# Designing a minibinder against an archaeal dITP/XTP pyrophosphatase

The target is a dITP/XTP pyrophosphatase from Archaea.

Target sequence: MIIVTHNQHKYMEYEEIFSRKGIELEWFNYEYPELQSENLNEIVEFSLKAVSKILNRPFFLEDTGLFIDSLNGFPGPYSSYVQEKIGNPGILKLMEGKVDRRSRFISIIGYYDGKNFHYFEGILNGYISDSIRGSNGFGYDPIFIPENGERTLAEMSLVEKNSISHRRKALEKFMEFLKNSMESIK

Starting binder sequence: DDDDDAAAFARAFYEMLRRAPNQPGARRVIAAFFRFLRKHGLTPEEFIDKLKEYMDEIDDDDRRRRRR

Backbone model:
Amino acid sequence: MIIVTHNQHKYMEYEEIFSRKGIELEWFNYEYPELQSENLNEIVEFSLKAVSKILNRPFFLEDTGLFIDSLNGFPGPYSSYVQEKIGNPGILKLMEGKVDRRSRFISIIGYYDGKNFHYFEGILNGYISDSIRGSNGFGYDPIFIPENGERTLAEMSLVEKNSISHRRKALEKFMEFLKNSMESIK
Amino acid sequence: DDDDDAAAFARAFYEMLRRAPNQPGARRVIAAFFRFLRKHGLTPEEFIDKLKEYMDEIDDDDRRRRRR
Repeated sequence: MIIVTHNQHKYMEYEEIFSRKGIELEWFNYEYPELQSENLNEIVEFSLKAVSKILNRPFFLEDTGLFIDSLNGFPGPYSSYVQEKIGNPGILKLMEGKVDRRSRFISIIGYYDGKNFHYFEGILNGYISDSIRGSNGFGYDPIFIPENGERTLAEMSLVEKNSISHRRKALEKFMEFLKNSMESIK
Repeated sequence: DDDDDAAAFARAFYEMLRRAPNQPGARRVIAAFFRFLRKHGLTPEEFIDKLKEYMDEIDDDDRRRRRR
């Protein structure tokens, strides 16, 4: 299976899961053009179209956003730009004095089977922490506490994070689709 | 001037984010965000740069007022 991403951390998270399942994951390290949209599905569709023009093989790619309720869903689809420029300290500054800290990660896996596009969603609900904690993972992990937990994602090991992550949830739906498609072909 | 417009919009966007999410004005600012970017040919990066600049100004002002 081929993953198309320029993000080493995304590759490493998917590789850990695929390795546990005994499935070989090939990394196509490629930075595809980004669509400016409010809608993660539109962004993923645009990316699938762009990559399918240069890679004539089945592949998947993924887009993820952090959505904060008291910030009207911001940063949402802009999560990468906001993390790069403003960072976790900036998000905590925006959250100063807010009582409602509910948030979620949403991942959309886009899969090209050689003919059609397919989409799989994973959601991890949680809260924005009051402080930056932990040094594992990447991105917003140091300020995101999963629902029913007390630790940030950055206070977890890769294996612990992957046991509950939005990426794993999206991937499970993708894997079920692949299994059913192989059974139908037969 | 596109730089002055982007800075003014980034300030308004910051103030909307700091307010309660149910404010009608806040929803209008969010809805105008994509229209403004599209109309003026701004990238999200250019906008977020202006937002960061404004947030840095606020942090400097907060440090001046606050003595710990």

All structures and effects described here come from computation, and none has been measured experimentally.

## Helix 3 and the contacts around it

Q: What do Y14V and P44E do to the starting binder, which serves as the first reference?

A: Binder Tyr14 rests against target Leu94, and binder Pro44 against target Gln36, Tyr78 and Tyr81. The variant underperforms badly in silico, and the model cannot place it reliably. Valine may be too short to reach the leucine, or glutamate too polar for the tyrosine rings.

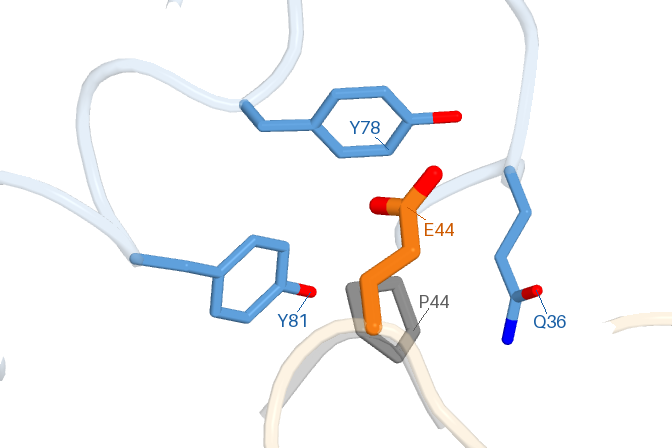
P44E superimposed on the reference pose near target Gln36, Tyr78 and Tyr81, with the old side chain gray, the new one orange and target residues blue. Only one of the repeated predictions is pictured each time, with dashes for its possible hydrogen bonds; the text follows the consensus of the predictions, so the two can differ.

Q: How does the binder respond to E45D with D49W?

A: Binder Glu45 and Asp49 both form salt bridges with target Lys85. Glu45 also touches target Tyr81 and lies near the like-charged Glu84. The predicted effect is strongly negative, and no dependable complex emerges. Tryptophan puts a large neutral ring in place of a charge partner for the lysine, a plausible cause, though shortening position 45 could contribute.

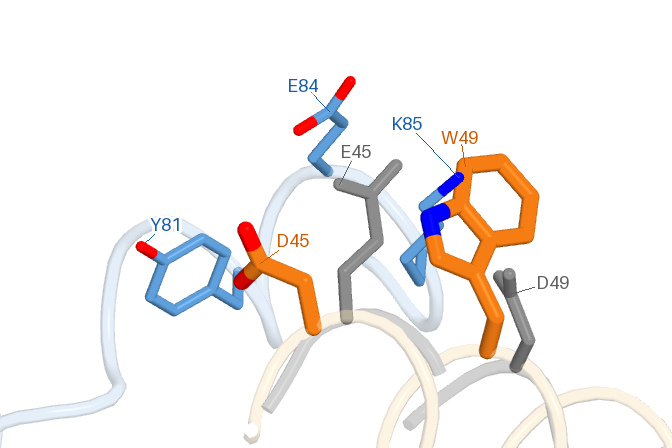
E45D and D49W overlaid on the reference pose, with target Tyr81, Glu84 and Lys85.

Q: What happens when P21Y accompanies D49L?

A: Pro21, in a binder loop, touches target Ser70, while Asp49 pairs with target Lys85. This combination is predicted to be severely damaging and leaves the binding position uncertain. Leucine cannot form the salt bridge, and losing proline may loosen the loop.

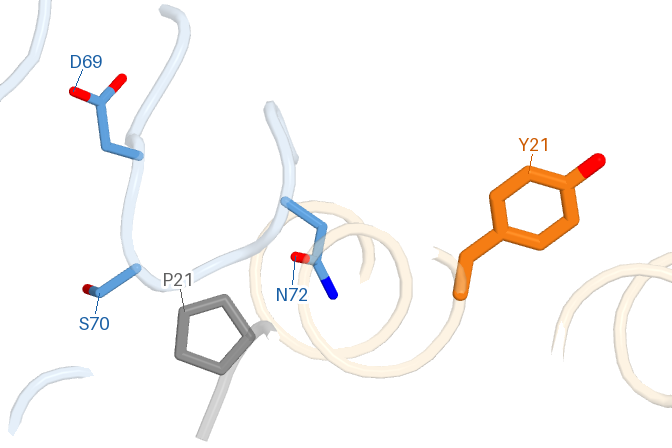
P21Y overlaid on the reference pose, with target Asp69, Ser70 and Asn72.

Q: What comes of F34R and D49E?

A: Phe34, on binder helix 2, leans on target Tyr78, and Asp49 again starts out paired with target Lys85. The variant is far inferior by the score, with no trustworthy placement. Glutamate keeps the negative charge, so if position 49 is responsible, side-chain length probably matters too. The arginine's share cannot be separated here.

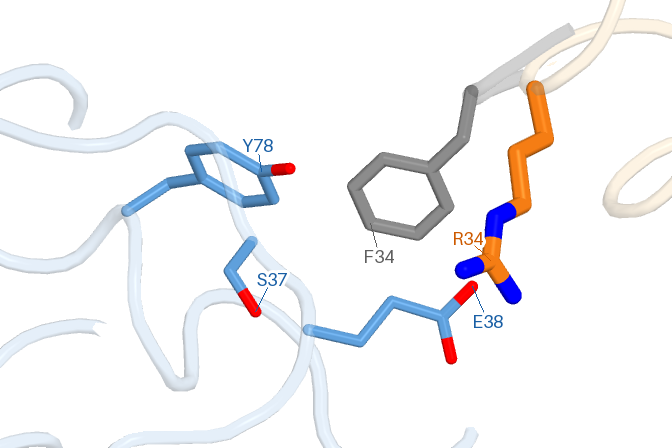
F34R overlaid on the reference pose, with target Ser37, Glu38 and Tyr78.

Q: How do E45S and I48F affect helix 3?

A: Binder Glu45 contacts target Tyr81 and Lys85, close to Glu84. Binder Ile48 sits among target Phe74, Tyr81, Val82, Lys85 and Ile86. The variant outperforms the reference by a wide margin in silico and replaces it.

Phe48 gives up target Ile86 but reaches Tyr78, so its ring now meets the aromatic cluster of Phe74, Tyr78 and Tyr81. Ser45 hydrogen-bonds to target Lys85 without bringing a negative charge near Glu84. Better aromatic packing and less repulsion could both contribute.

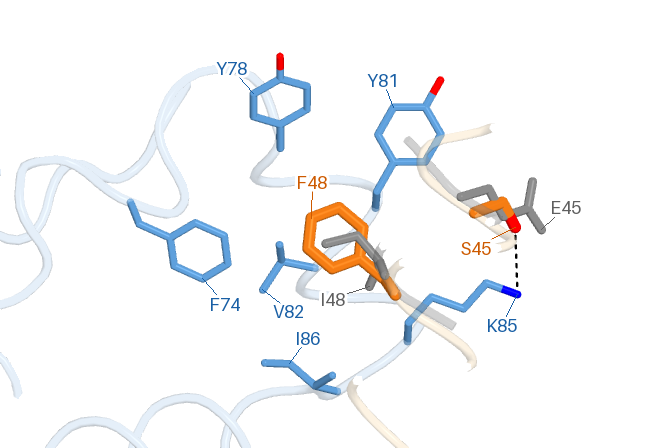
I48F and E45S with target Phe74, Tyr78, Tyr81, Val82, Lys85 and Ile86.

Q: What follows from adding R27F and F48W?

A: Binder Arg27 has no regular partner on the target, whereas Phe48 occupies the aromatic cluster. By the model, this variant is much less likely to bind, and it finds no convincing position. Tryptophan may be too bulky for a site that accommodates phenylalanine, although an effect of Phe27 cannot be excluded.

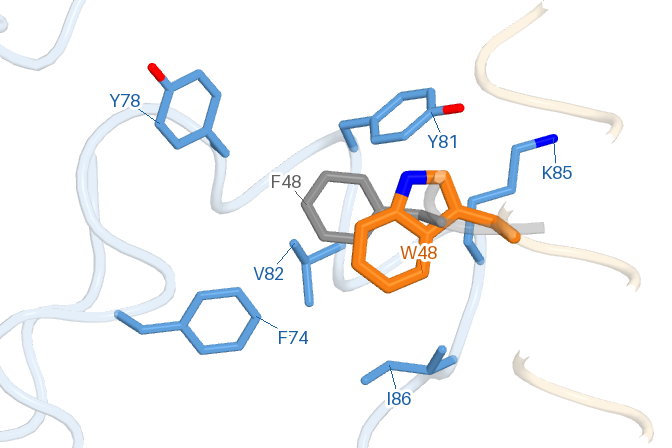
F48W with target Phe74, Tyr78, Tyr81, Val82, Lys85 and Ile86.

## Helices 1 and 2, the loop and helix 3

Q: What is the effect of M16Q with F33M?

A: Neither Met16 nor Phe33 of the binder touches the target consistently. The pair is predicted to be advantageous, and both mutations join the reference.

Gln16 still makes no lasting contact, but Met33 reaches target Tyr78. Binder Ile30 gains target Phe74, and binder Ala26 exchanges packing on target Asn72 for a backbone hydrogen bond to it. Flexible methionine may help helix 2 settle against the rings, though Gln16 could act indirectly.

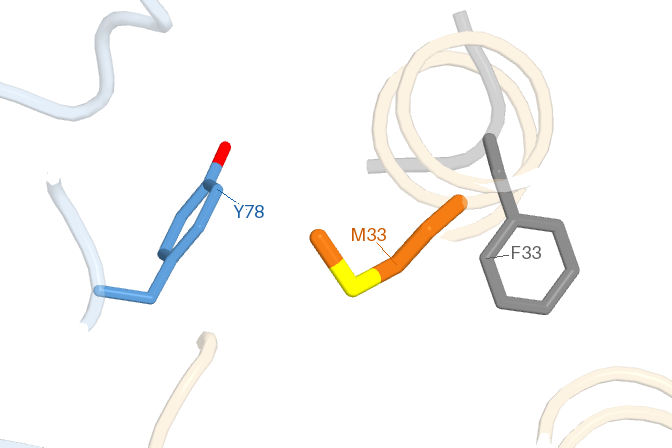
F33M beside target Tyr78.

Q: How does Y14F fare alongside M55I?

A: Binder Tyr14 touches target Leu94, and Met55 lies across target Ile86, Gly90 and Lys93. The variant is inferior by the score.

Phe14 keeps target Leu94 and adds Lys93, while Ile55 loses Gly90. Binder Arg18 drops its hydrogen bonds to the backbone of target Leu94 and Glu96, and binder Arg19 drops its bond to Lys98. New bonds from binder Ala20 to target Lys98 and from binder Gln23 to target Asn72 apparently do not compensate. The shorter, branched isoleucine or the missing tyrosine hydroxyl may shift helix 1.

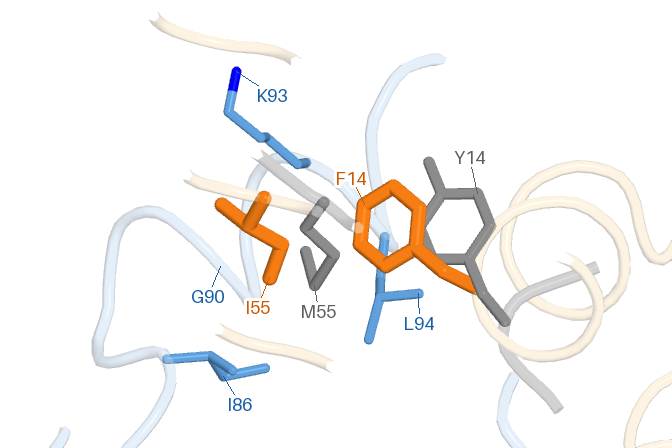
M55I and Y14F with target Ile86, Gly90, Lys93 and Leu94.

Q: What about Q23D and R67Q?

A: Gln23 in the binder's loop and Arg67 near its C-terminus both lack stable target contacts. The mutations are predicted to be tolerated, with no clear gain, so the reference stands. The replacements also stay clear of the target, which probably explains the small effect, although binder Ile30 picks up target Asn72.

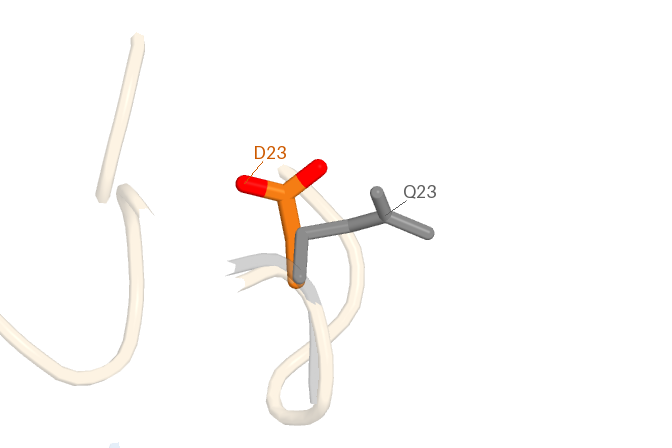
Q23D, with no target residue near enough to be drawn.

Q: What do L17M and I30V do?

A: Binder Leu17 nestles against target Leu71, Phe74 and Leu94, and its backbone hydrogen-bonds to Lys98. Binder Ile30 also touches target Phe74. The predicted effect is negative.

Met17 loses target Leu94 but keeps the rest, and Val30 only grazes Leu71 and Phe74. Binder Arg27 gains contact with target Asn72. Both mutations thin the packing over this hydrophobic patch, which likely accounts for the decline.

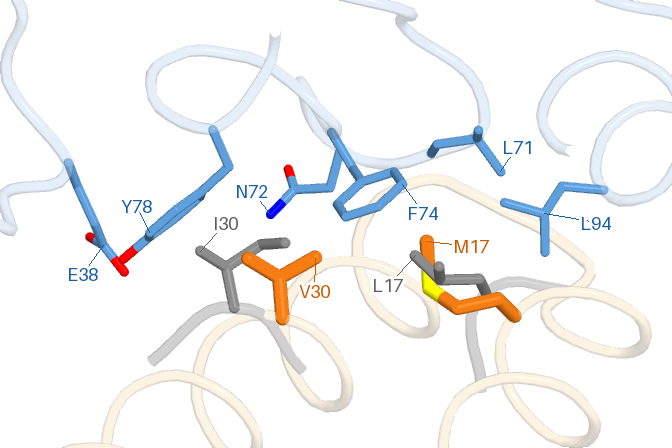
L17M and I30V with target Glu38, Leu71, Asn72, Phe74, Tyr78 and Leu94.

Q: What results from F13I and F34M?

A: Binder Phe13 meets target Phe74, and Phe34 now spans target Gln36, Ser37, Glu38 and Tyr78. The variant performs about as well as the reference in silico and is not kept.

Ile13 loses steady contact, while Met34 retains its predecessor's partners and adds target Pro77. Binder Ile30, Met33 and Leu37 gain target Pro77, Phe74 and Tyr78 respectively, but binder Ala26 loses its bond to target Asn72. The extra helix 2 packing may offset the losses.

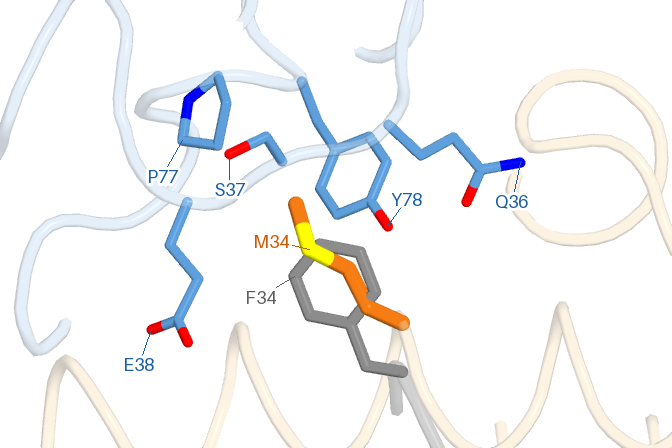
F34M with target Gln36, Ser37, Glu38, Pro77 and Tyr78.

Q: How does F48V combine with D49E?

A: Binder Phe48 contacts target Phe74, Tyr78, Tyr81, Val82 and Lys85, and its neighbor Asp49 forms a salt bridge with that lysine. The pair is predicted to be highly damaging, and the model settles on no reliable complex. Valine probably leaves the aromatic site underfilled. D49E also appeared in an earlier variant that fared as poorly, so it remains a suspect.

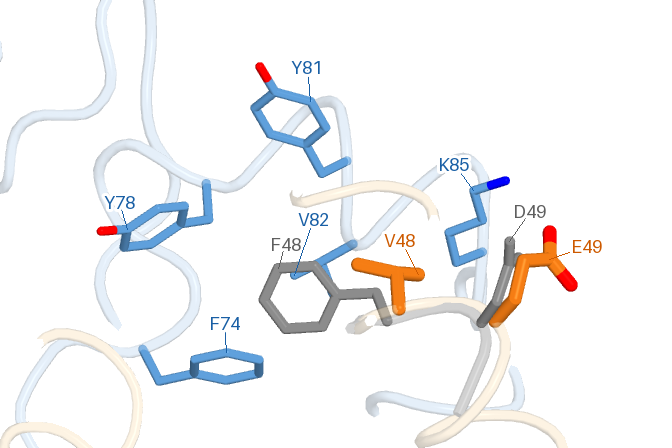
F48V and D49E overlaid on the reference pose, with target Phe74, Tyr78, Tyr81, Val82 and Lys85.

Q: What happens when Q23D is paired with F34R?

A: Binder Gln23 has no steady partner, while Phe34 covers target Gln36, Ser37, Glu38 and Tyr78. This variant is superior by the score and becomes the reference.

Asp23 stays off the target, and Arg34 touches only target Glu38. A positive side chain may suit that acidic neighbor, although no salt bridge is seen. Since Q23D changed little alongside R67Q, F34R is the likelier contributor. The result also suggests that the earlier setback with F34R came from D49E or from the different background.

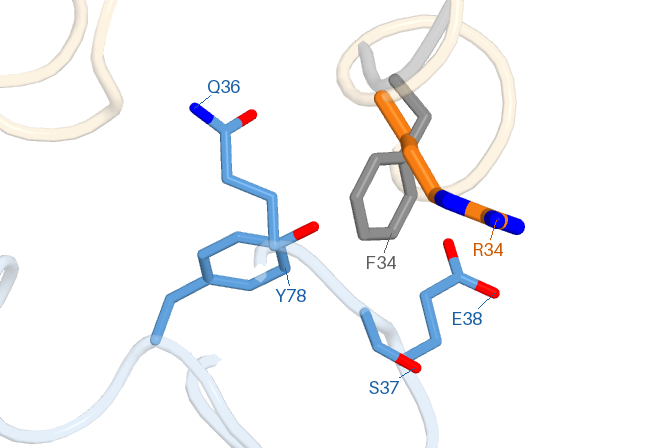
F34R with target Gln36, Ser37, Glu38 and Tyr78.

Q: What do A20S and V29A change?

A: Neither Ala20 in the binder's loop nor Val29 on helix 2 engages the target steadily. The predicted effect is neutral, and the reference is unchanged. The new residues make no regular contacts either, and binder Leu17 loses target Leu71 at little apparent cost.

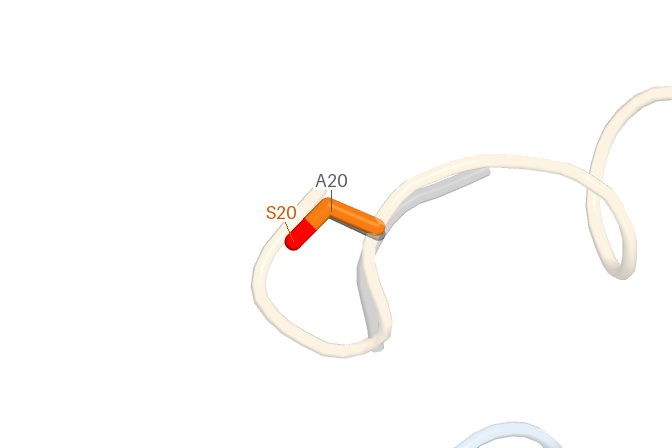
A20S, with no target residue close enough to be shown.

## Around target Leu94, Lys98 and the aromatic cluster

Q: How does the binder fare with R18N and A26T?

A: Binder Arg18 lies against target Leu94 and Glu96 and hydrogen-bonds to their backbone, while its own backbone bonds to Lys98. Binder Ala26 makes a backbone hydrogen bond to target Asn72. The variant underperforms heavily in silico.

Asn18 merely brushes target Lys93, Leu94 and Lys98. Thr26 touches target Asn72 without the hydrogen bond, and binder Ile58 loses target Lys93. Asparagine seems too short to match arginine's packing, though threonine may add to the harm.

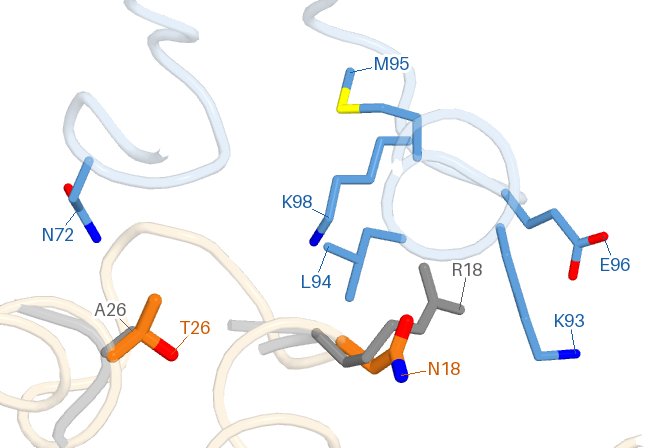
R18N and A26T with target Asn72, Lys93, Leu94, Met95, Glu96 and Lys98.

Q: And R18N together with Y14F?

A: Binder Tyr14 and Arg18 both rest on target Leu94, with Arg18 also engaging Glu96 and Lys98. The model rates this variant far less likely to bind.

Phe14 again adds target Lys93. Asn18 keeps the hydrogen bonds this time but not the packing on target Leu94 and Glu96, and binder Pro21 loses its backbone bond to target Asn72. Both R18N variants lack that packing, which suggests that arginine's long side chain matters beyond its hydrogen bonds. Y14F may share responsibility.

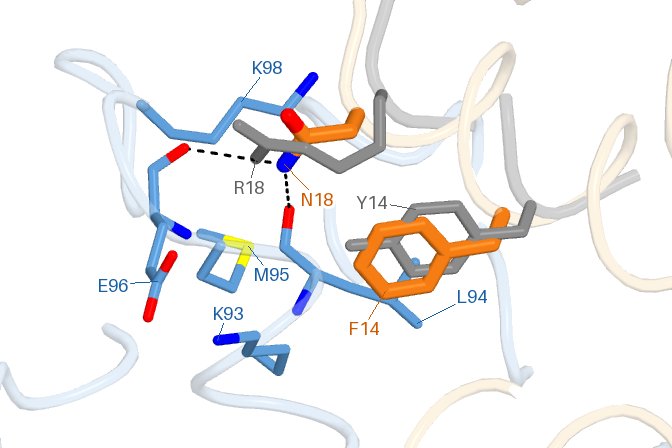
R18N and Y14F with target Lys93, Leu94, Met95, Glu96 and Lys98.

Q: What is the outcome of R19Y with F48L?

A: The backbone of binder Arg19 hydrogen-bonds to target Lys98, and Phe48 sits in the aromatic cluster. The variant is inferior by the score and is set aside.

Tyr19 has no steady contact. Leu48 keeps target Tyr81, Val82 and Lys85 but loses Phe74 and Tyr78. Binder Arg18 trades its bond to the target Leu94 backbone for one to Lys93 and gains a salt bridge with Glu96. Binder Ile30 gains target Gly73, while binder Pro21 loses target Ser70 and Asn72. Reduced aromatic packing and a loosened loop are both plausible causes.

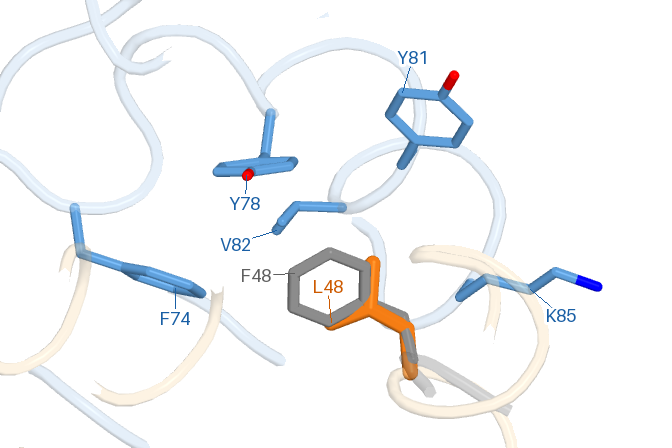
F48L with target Phe74, Tyr78, Tyr81, Val82 and Lys85.

## The interface as a whole

The best design carries M16Q, Q23D, F33M, F34R, E45S and I48F. It far outperforms the starting binder in silico, and its interface is predicted with confidence.

Final binder sequence: DDDDDAAAFARAFYEQLRRAPNDPGARRVIAAMRRFLRKHGLTPSEFFDKLKEYMDEIDDDDRRRRRR

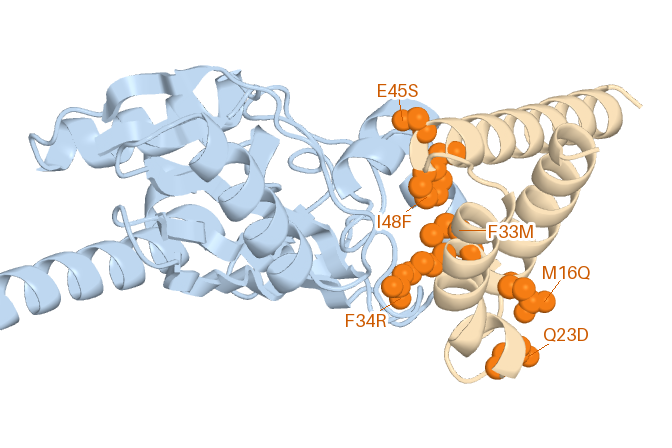
The whole final complex, with the target pale blue, the binder pale orange and side chains that differ from the start as orange spheres.

The predictions favor a hydrophobic center on target Phe74, Tyr78 and Tyr81. Binder position 48 appears best served by phenylalanine, since variants with tryptophan, valine or leucine all fall behind. Leu17, Ile30, Met33 and Pro44 extend this packing, and Tyr14 and Met55 continue it toward target Leu94 and Ile86.

At the edges, the model favors binder Arg18 along target Leu94 and Glu96, Asp49 paired with target Lys85, a small neutral serine at 45, and arginine at 34 near target Glu38. Backbone hydrogen bonds to target Asn72 and Lys98 and a salt bridge from binder Asp59 to target Lys93 complete the interface. Binder positions 20, 23, 29 and 67 seem permissive.

The predictions argue against shortening Arg18, replacing Asp49 even with glutamate, thinning the packing at 17 and 30, and overfilling or underfilling position 48. Because every variant carries paired mutations, these preferences for individual positions remain inferences.